A tryptophan in a loop of nicotinamide-nucleotide amidase is the most distinctive residue of the site considered here, with a nearby helix offering arginines and an aspartate. The design facing it is a 68-residue helical minibinder. All structures and binding changes below are a computer's predictions, not laboratory observations.

Target sequence: MPDDTDGGIEARVGETLRETDATVAVAESCTGGLIGSLLTDVPGSSDYFDRSVVTYSYDAKRDLLAVDRETLDEAGAVSESVARQMARGVRDTADTTWGVATTGVAGPSGGTAETPVGTAYVGVAYAAPWGTGDSSTWVERYEFDGDRTTVKDEIARQALSDLRDAVQRRA

Starting binder: RRRRERRRLFERYLAELKRYATKDDDELHRIYFKLRKMAEAGASDDDIEEAFRDERRELRRRERDRRR

Predicted structure:
């Protein structure tokens, strides 16, 4: 059942992570720490939530998450490939089951024809048991409407929804 | 002296792994961070060398497979 209920996604993803004995780390850019804030609002979230890292600059993404400089130069920070690398980077830096990344354009400026204001990429990275070869990362692109605050909130909640869906598929 | 040569080789190996891991493969990316954390935690040169040999063999196998 998709979790479209307002204010509930952070608790529901926590339930799913706990049920699967999984952990998560988060890499944020445009969401500015909102995902970490939502997760830590859930009592007991330290059981599954390791860290949220806000990597706003190119240098922060490179230094903290090992995002490739060539990729940033070629694709820009708001891109499928950077979201993928951010998700992998935070998963493996934190050594968690899951990594989640967000990068996007919250506005009111900073949009382009290719990535208009409201564009966001959400990356979800999974670490399978060693030796299985089943680890994977996927990225989805979204376009949201609204002012800066609304777009940031929508991205953060979408990222948690995508994480919950991914955890449930592996369960 | 021999320890220093091993460390230089290991650092080169990590740089090589990082290049492939960040672009190509979730499993290689996890291996890169595993080796980096072993080094940061002070794992012995012998343990790191063993892990290095195993991962180098795997990297070469994946490179050959990609070319075909």
């Amino acid at each position: 059942m998709p979790d479209d209920t307002d204010g509930g996604i952070e608790a529901r993803v926590g339930e799913t992570l706990r049920e699967t004995d999984a952990t998560v780390a988060v890499a944020e850019s445009c969401t500015g720490g909102l995902i970490g804030s939502l997760l830590t609002d859930v009592p007991g979230s330290s059981d599954y939530f390791d860290r949220s890292v806000v990597t706003y600059s190119y240098d922060a993404k490179r230094d903290l998450l090992a995002v490739d400089r060539e990729t940033l130069d070629e694709a820009g920070a708001v891109s499928e490939s950077v979201a993928r690398q951010m998700a992998r980077g935070v998963r493996d830096t934190a050594d968690t089951t899951w990594g989640v990344a967000t990068t996007g354009v919250a506005g009111p400026s900073g949009g382009t024809a290719e990535t208009p204001v409201g564009t966001a990429y959400v990356g979800v990275a999974y670490a399978a048991p060693w030796g299985t070869g089943d680890s994977s990362t996927w990225v989805e692109r979204y376009e949201f409407d609204g002012d800066r605050t609304t777009v940031k909130d929508e991205i953060a909640r979408q990222a948690l929804s995508d994480l919950r869906d991914a955890v449930q598929r592996r369960a | 002296r021999r320890r220093r040569e091993r460390r230089r080789l290991f650092e080169r190996y990590l740089a090589e792994l990082k290049r492939y891991a960040t672009k190509d493969d979730d499993e290689l990316h996890r291996i890169y961070f595993k080796l980096r954390k072993m080094a940061e935690a002070g794992a012995s040169d012998d343990d790191i060398e063993e892990a290095f040999r195993d991962e180098r063999r795997e990297l070469r196998r994946r490179e050959r497979d990609r070319r075909r």

Each variant is built on the best design so far, called the reference, and compared with it. Residues mentioned with numbers up to 62 are the binder's; all higher numbers, including that tryptophan, W130, are the target's.

Briefly: I31N and predicted binding?

Result: No real effect, so the reference stays. I31, in the binder's second helix, rests against W130, while the polar asparagine only grazes it. This contact seems to contribute little.

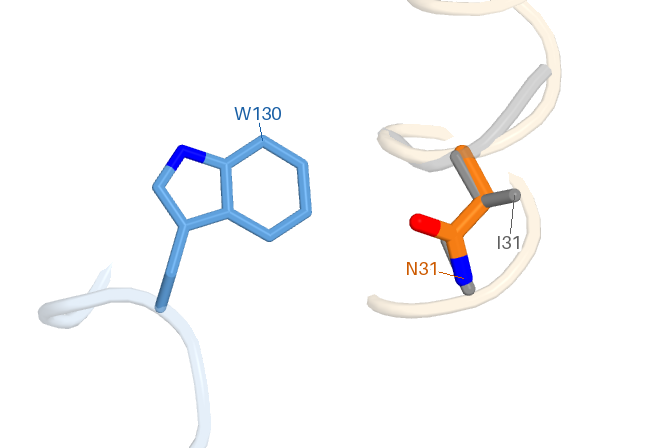
I31N beside W130, with the old side chain gray, the new one orange and target residues blue. Dashes in these pictures mark polar contacts in a single prediction; the discussion ignores those that don't recur across predictions.

Claim: the T22Y+E27Q variant and the reference are predicted to bind about equally. True or false?

Result: False; the variant binds worse in the model and is dropped. Loop residue T22 has no lasting target contact, whereas E27, in the second helix, lies against G133 and hydrogen-bonds to S135. Removing its charge may matter, but the variant cannot be placed reliably, and neither replacement is tested alone.

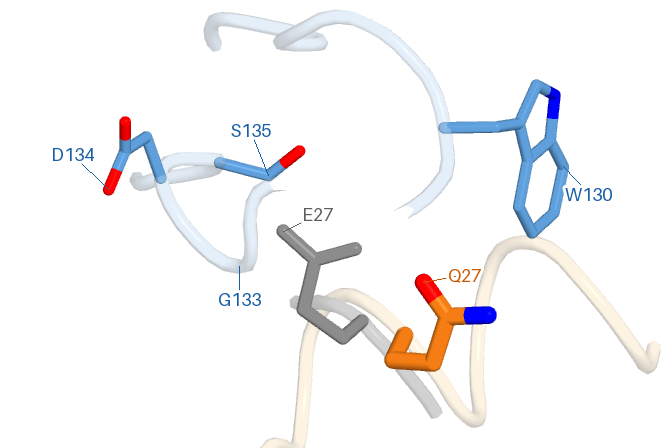
E27Q near W130, G133 and S135.

In what direction, if any, would E27D+E55F move predicted binding?

Result: It stays about put, and the reference stands. The shorter aspartate keeps the charge but loses the hydrogen bonds to S135, which suggests they are dispensable. Position 55, in the third helix, makes no steady contact before or after.

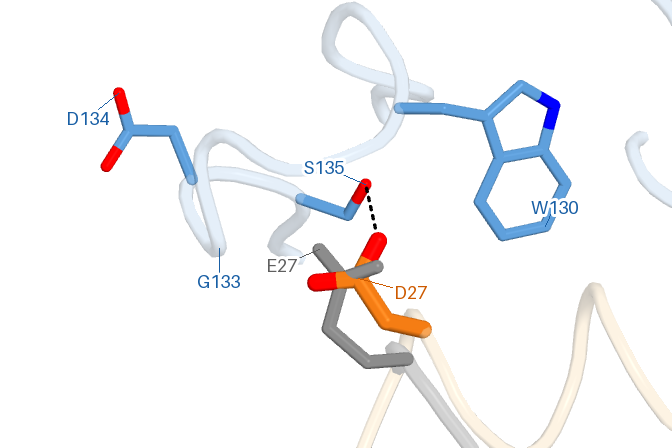
E27D near W130, G133 and S135.

Where does D26E+I31H+K37R stand relative to the reference in predicted binding?

Result: Level with it, and not kept. In the second helix, E26 preserves the salt bridges of D26 to R88 and R91, and H31 still leans on W130. R37 trades a hydrogen bond to the T93 backbone for a salt bridge with D95. Similar chemistry probably explains the tie.

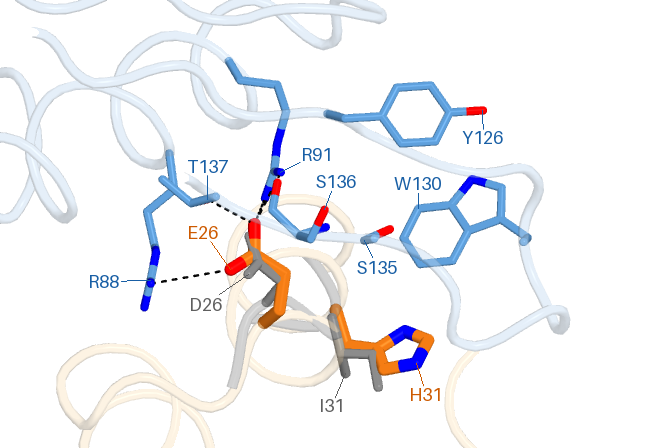
D26E and I31H with R88, R91, W130 and T137.

Briefly: F33P and predicted binding?

Result: Impairs it greatly, so the reference stays. F33 nestles against A66, D92 and T93, while the proline variant finds no dependable position. Proline removes the ring and a backbone hydrogen-bond donor, probably distorting the second helix.

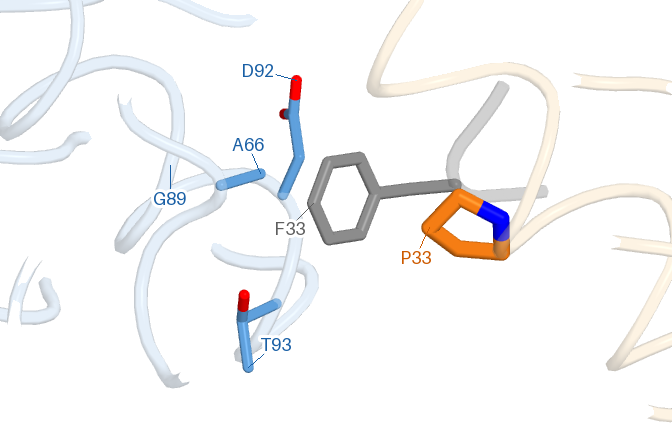
F33P laid onto the earlier design's pose, near A66, D92 and T93.

Claim: E27R+H29M leaves predicted binding about the same. True or false?

Result: False; it is predicted to be far worse and is discarded. H29, in the second helix, touches R88 and hydrogen-bonds to D92, a bond methionine cannot replicate. E27R also reverses a charge. Either could be responsible, and the variant's placement is uncertain.

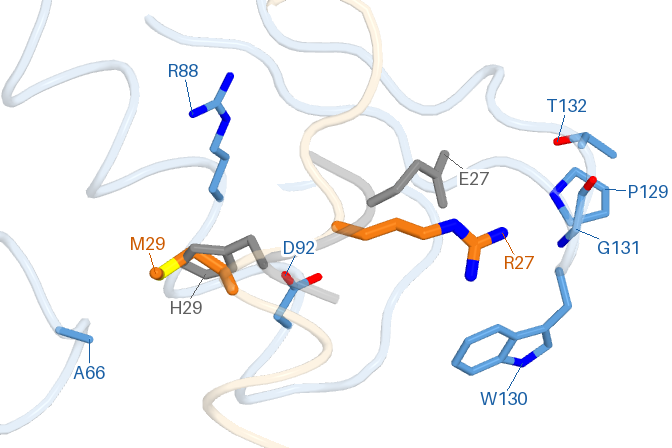
H29M and E27R with R88, D92 and W130.

Which way, if any, would D25E+E58M+R62Q move predicted binding?

Result: Upward, and this variant becomes the reference. D25, early in the second helix, only brushes R88, but the longer glutamate forms a salt bridge with it. Positions 58 and 62 bring the third helix into play: both new residues lie against G131, and Q62 hydrogen-bonds to its backbone. Glycine leaves its backbone accessible, which plausibly suits them, though no single replacement can take the credit.

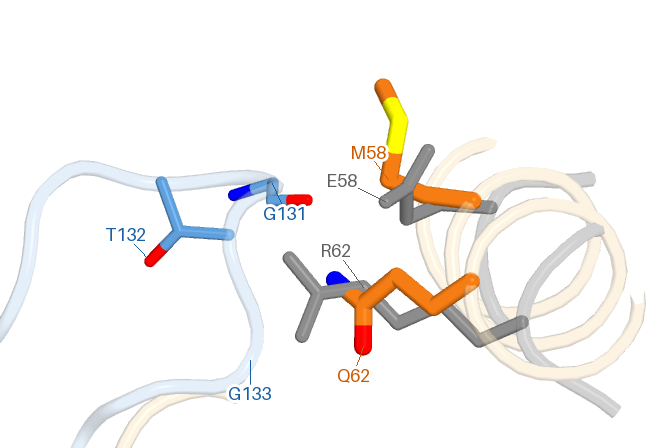
R62Q and E58M near G131 and G133, with the old binder laid onto the new pose.

Where does D26E+Q62Y stand against the reference in predicted binding?

Result: Behind it, and not kept. E26 retains the aspartate's contacts, while Y62 shifts its packing and backbone hydrogen bond from G131 to G133. Since D26E appears in an earlier tie, the bulky tyrosine is the likelier cause.

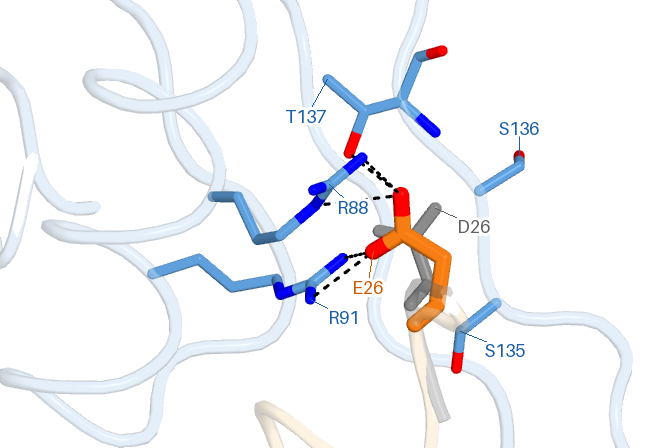
D26E with R88, R91, S135 and T137.

Briefly: E55F and predicted binding?

Result: Improves it, and F55 joins the reference. The glutamate hardly reaches W130, whereas phenylalanine settles against it, a natural pairing of aromatic rings. E27 also moves onto W130 and K34 gains a salt bridge with D95, though backbone hydrogen bonds to S135 and G131 disappear. The earlier tie involving E55F may reflect the accompanying E27D, or a third helix not yet engaged.

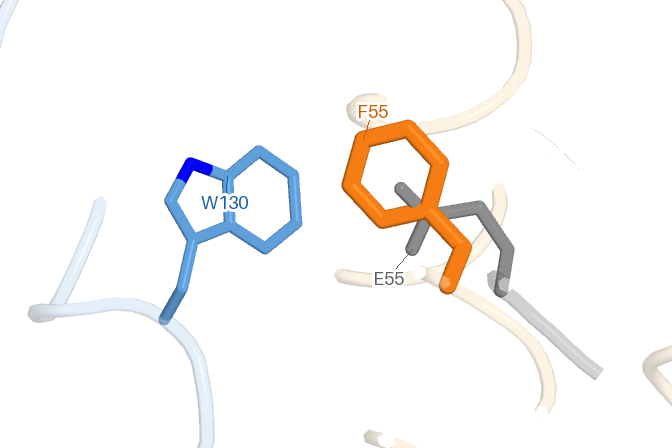
E55F beside W130.

Claim: D24M+E25Y+R30Q and the reference are predicted to bind about equally. True or false?

Result: False; the variant is far worse in the model, has no trustworthy pose, and is dropped. Loop residue D24 only skims G133, but E25 pairs with R88. R30, in the second helix, lies against R91, D92, A127 and W130, and its hydrogen-bond partners include A128 and S135. The shorter glutamine probably cannot span these, although the three effects cannot be separated.

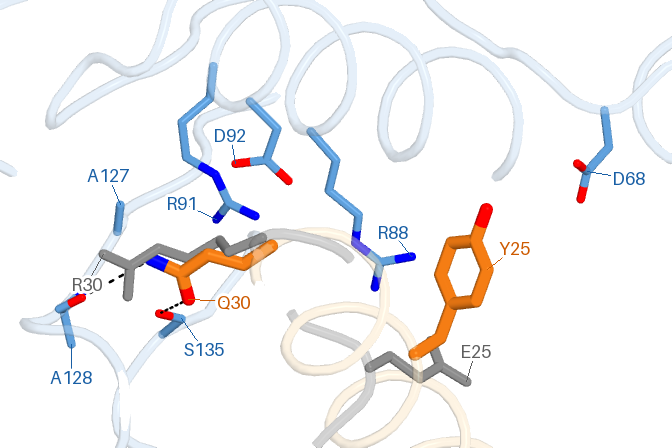
R30Q and E25Y with R88, R91, D92, A128 and S135.

In what direction, if any, would H29N+F33K+K34F move predicted binding?

Result: Steeply downward, so the reference stands. N29 loses hold of R88 and D92, and F34 gives up the lysine's contacts with D95 and W130. Elsewhere, E25 parts from R88. K33 does form a salt bridge with D92, but apparently cannot offset these losses along the second helix.

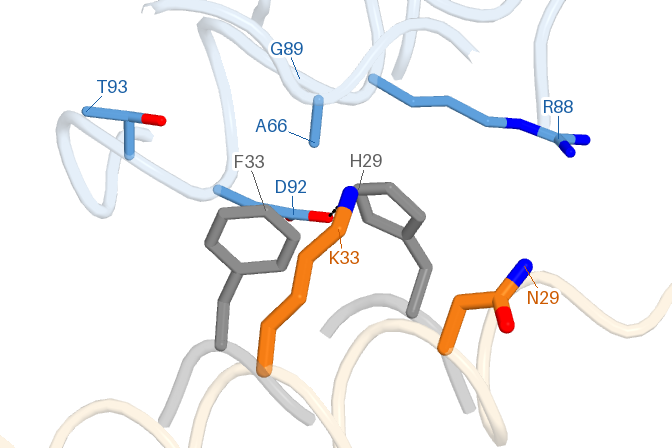
F33K and H29N with A66, R88, D92 and T93.

Where does K37R+D45L stand relative to the reference in predicted binding?

Result: Level with it, and not kept. R37 moves its backbone hydrogen bond from T93 to D92 and pairs with D95, but K34 loses that same partner, so the exchange may cancel out. Position 45, in the third helix, stays clear of the target.

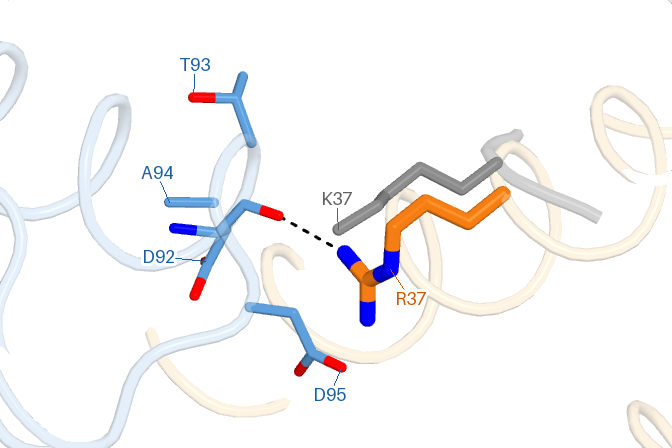
K37R near D92, T93 and D95.

Briefly: T22S+F33V+Q62R and predicted binding?

Result: Impairs it, so the reference stays. S22 remains out of contact, and V33 still touches D92. R62 stays against G131 but lacks the glutamine's hydrogen bond to the G133 backbone. That loss could be the cause, as could valine's smaller size and poorer fit to helices.

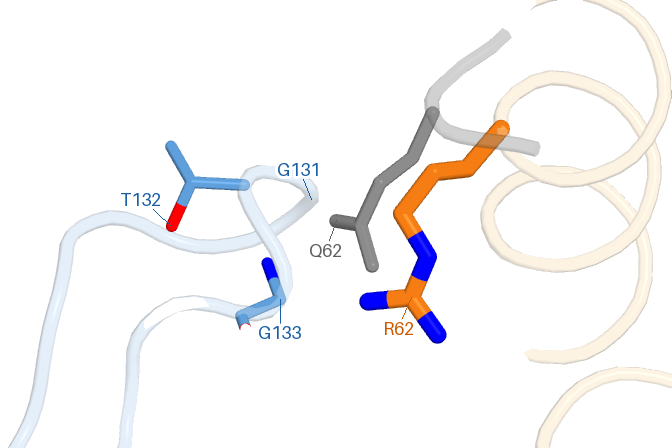
Q62R near G131 and G133.

Claim: F55L+M58A leaves predicted binding about the same. True or false?

Result: False; it is predicted to be far worse and is discarded. L55 still meets W130, but A58 loses the methionine's contacts with W130 and G131. E27 also leaves W130, and K34 separates from D95. Together, the smaller side chains probably cover the tryptophan too thinly.

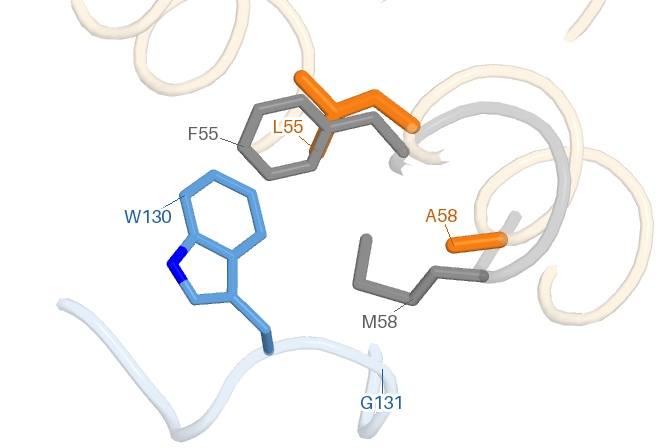
M58A and F55L with W130 and G131.

Which way, if any, would R1F+F10I move predicted binding?

Result: Upward, and this variant becomes the reference. Neither position 1, at the chain's start, nor position 10, in the first helix, contacts the target steadily before or after. Q62 regains its hydrogen bond to G131, but the contacts do not otherwise explain the gain.

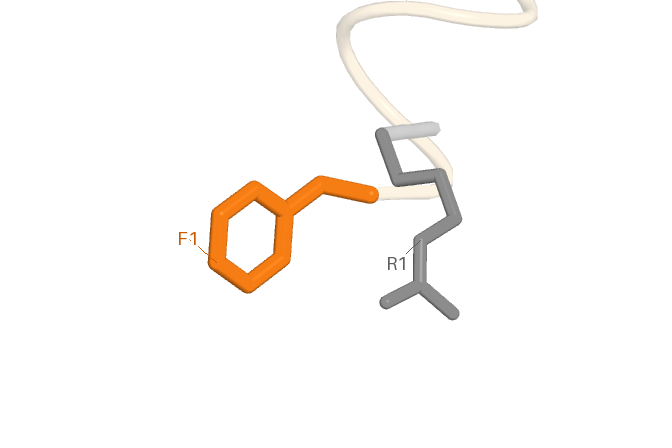
R1F, with no target residue close enough to be drawn.

Where does H29Y+K37E stand against the reference in predicted binding?

Result: Far behind it, and not kept. Y29 still touches R88 but loses D92. E37 abandons the lysine's backbone hydrogen bonds to D92 and T93 and puts a negative charge near D95. Lost bonds and repulsion plausibly both contribute.

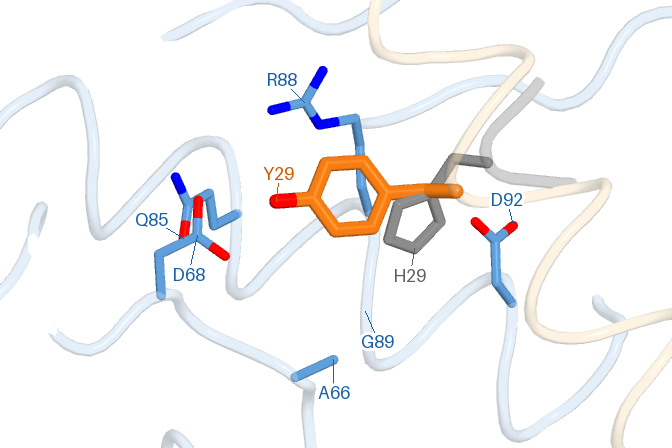
H29Y with R88 and D92.

Briefly: R30H+K34E and predicted binding?

Result: Impairs it greatly, so the reference stays. The variant cannot be positioned with confidence. Histidine lacks the reach of R30, and glutamate replaces a lysine that pairs with D95 and lies against W130. Both remove positive charge near target aspartates, and either could explain the fall.

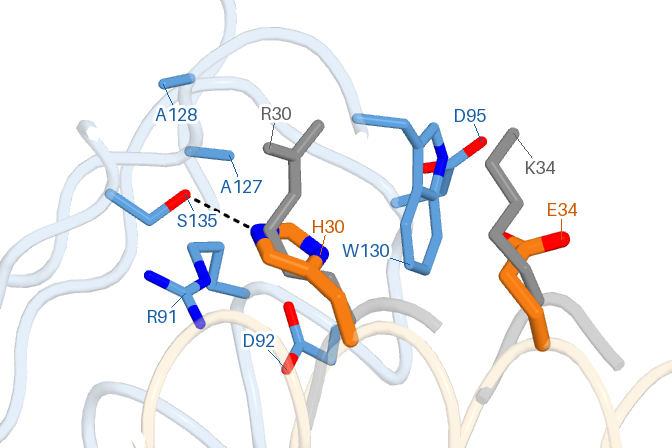
R30H and K34E with D92, D95, W130 and S135.

The best design overall carries R1F+F10I+D25E+E55F+M58 in place of E58, together with R62Q. It is predicted to bind far better than the start, with a confidently modelled interface.

Final binder: FRRRERRRLIERYLAELKRYATKDEDELHRIYFKLRKMAEAGASDDDIEEAFRDFRRMLRRQERDRRR

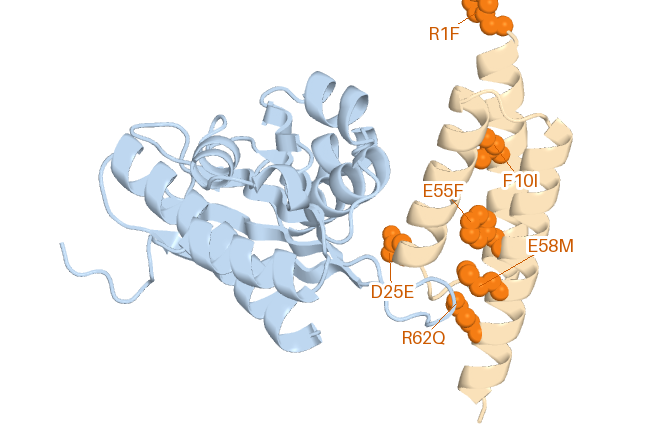
The final complex, with the target pale blue, the binder pale orange and side chains that differ from the start as orange spheres.

The predictions favor a second helix that matches the target's charges: acidic residues at 25 and 26 facing R88 and R91, histidine at 29 for D92, and basic residues at 34 and 37 near D95. R30 reaches from the target's helix to the W130 loop, and F33 covers A66, D92 and T93. Position 31 seems tolerant, and position 27 fares best when acidic. On the third helix, the predictions favor large hydrophobic side chains against W130, phenylalanine at 55 and methionine at 58, with glutamine at 62 bonding to the loop's backbone.

They disfavor proline at 33, negative charge near D95, smaller side chains at 55 and 58 together, and replacing H29 or R30. Most of these preferences are inferred from combined replacements, so the overall pattern is firmer than the case for any one position.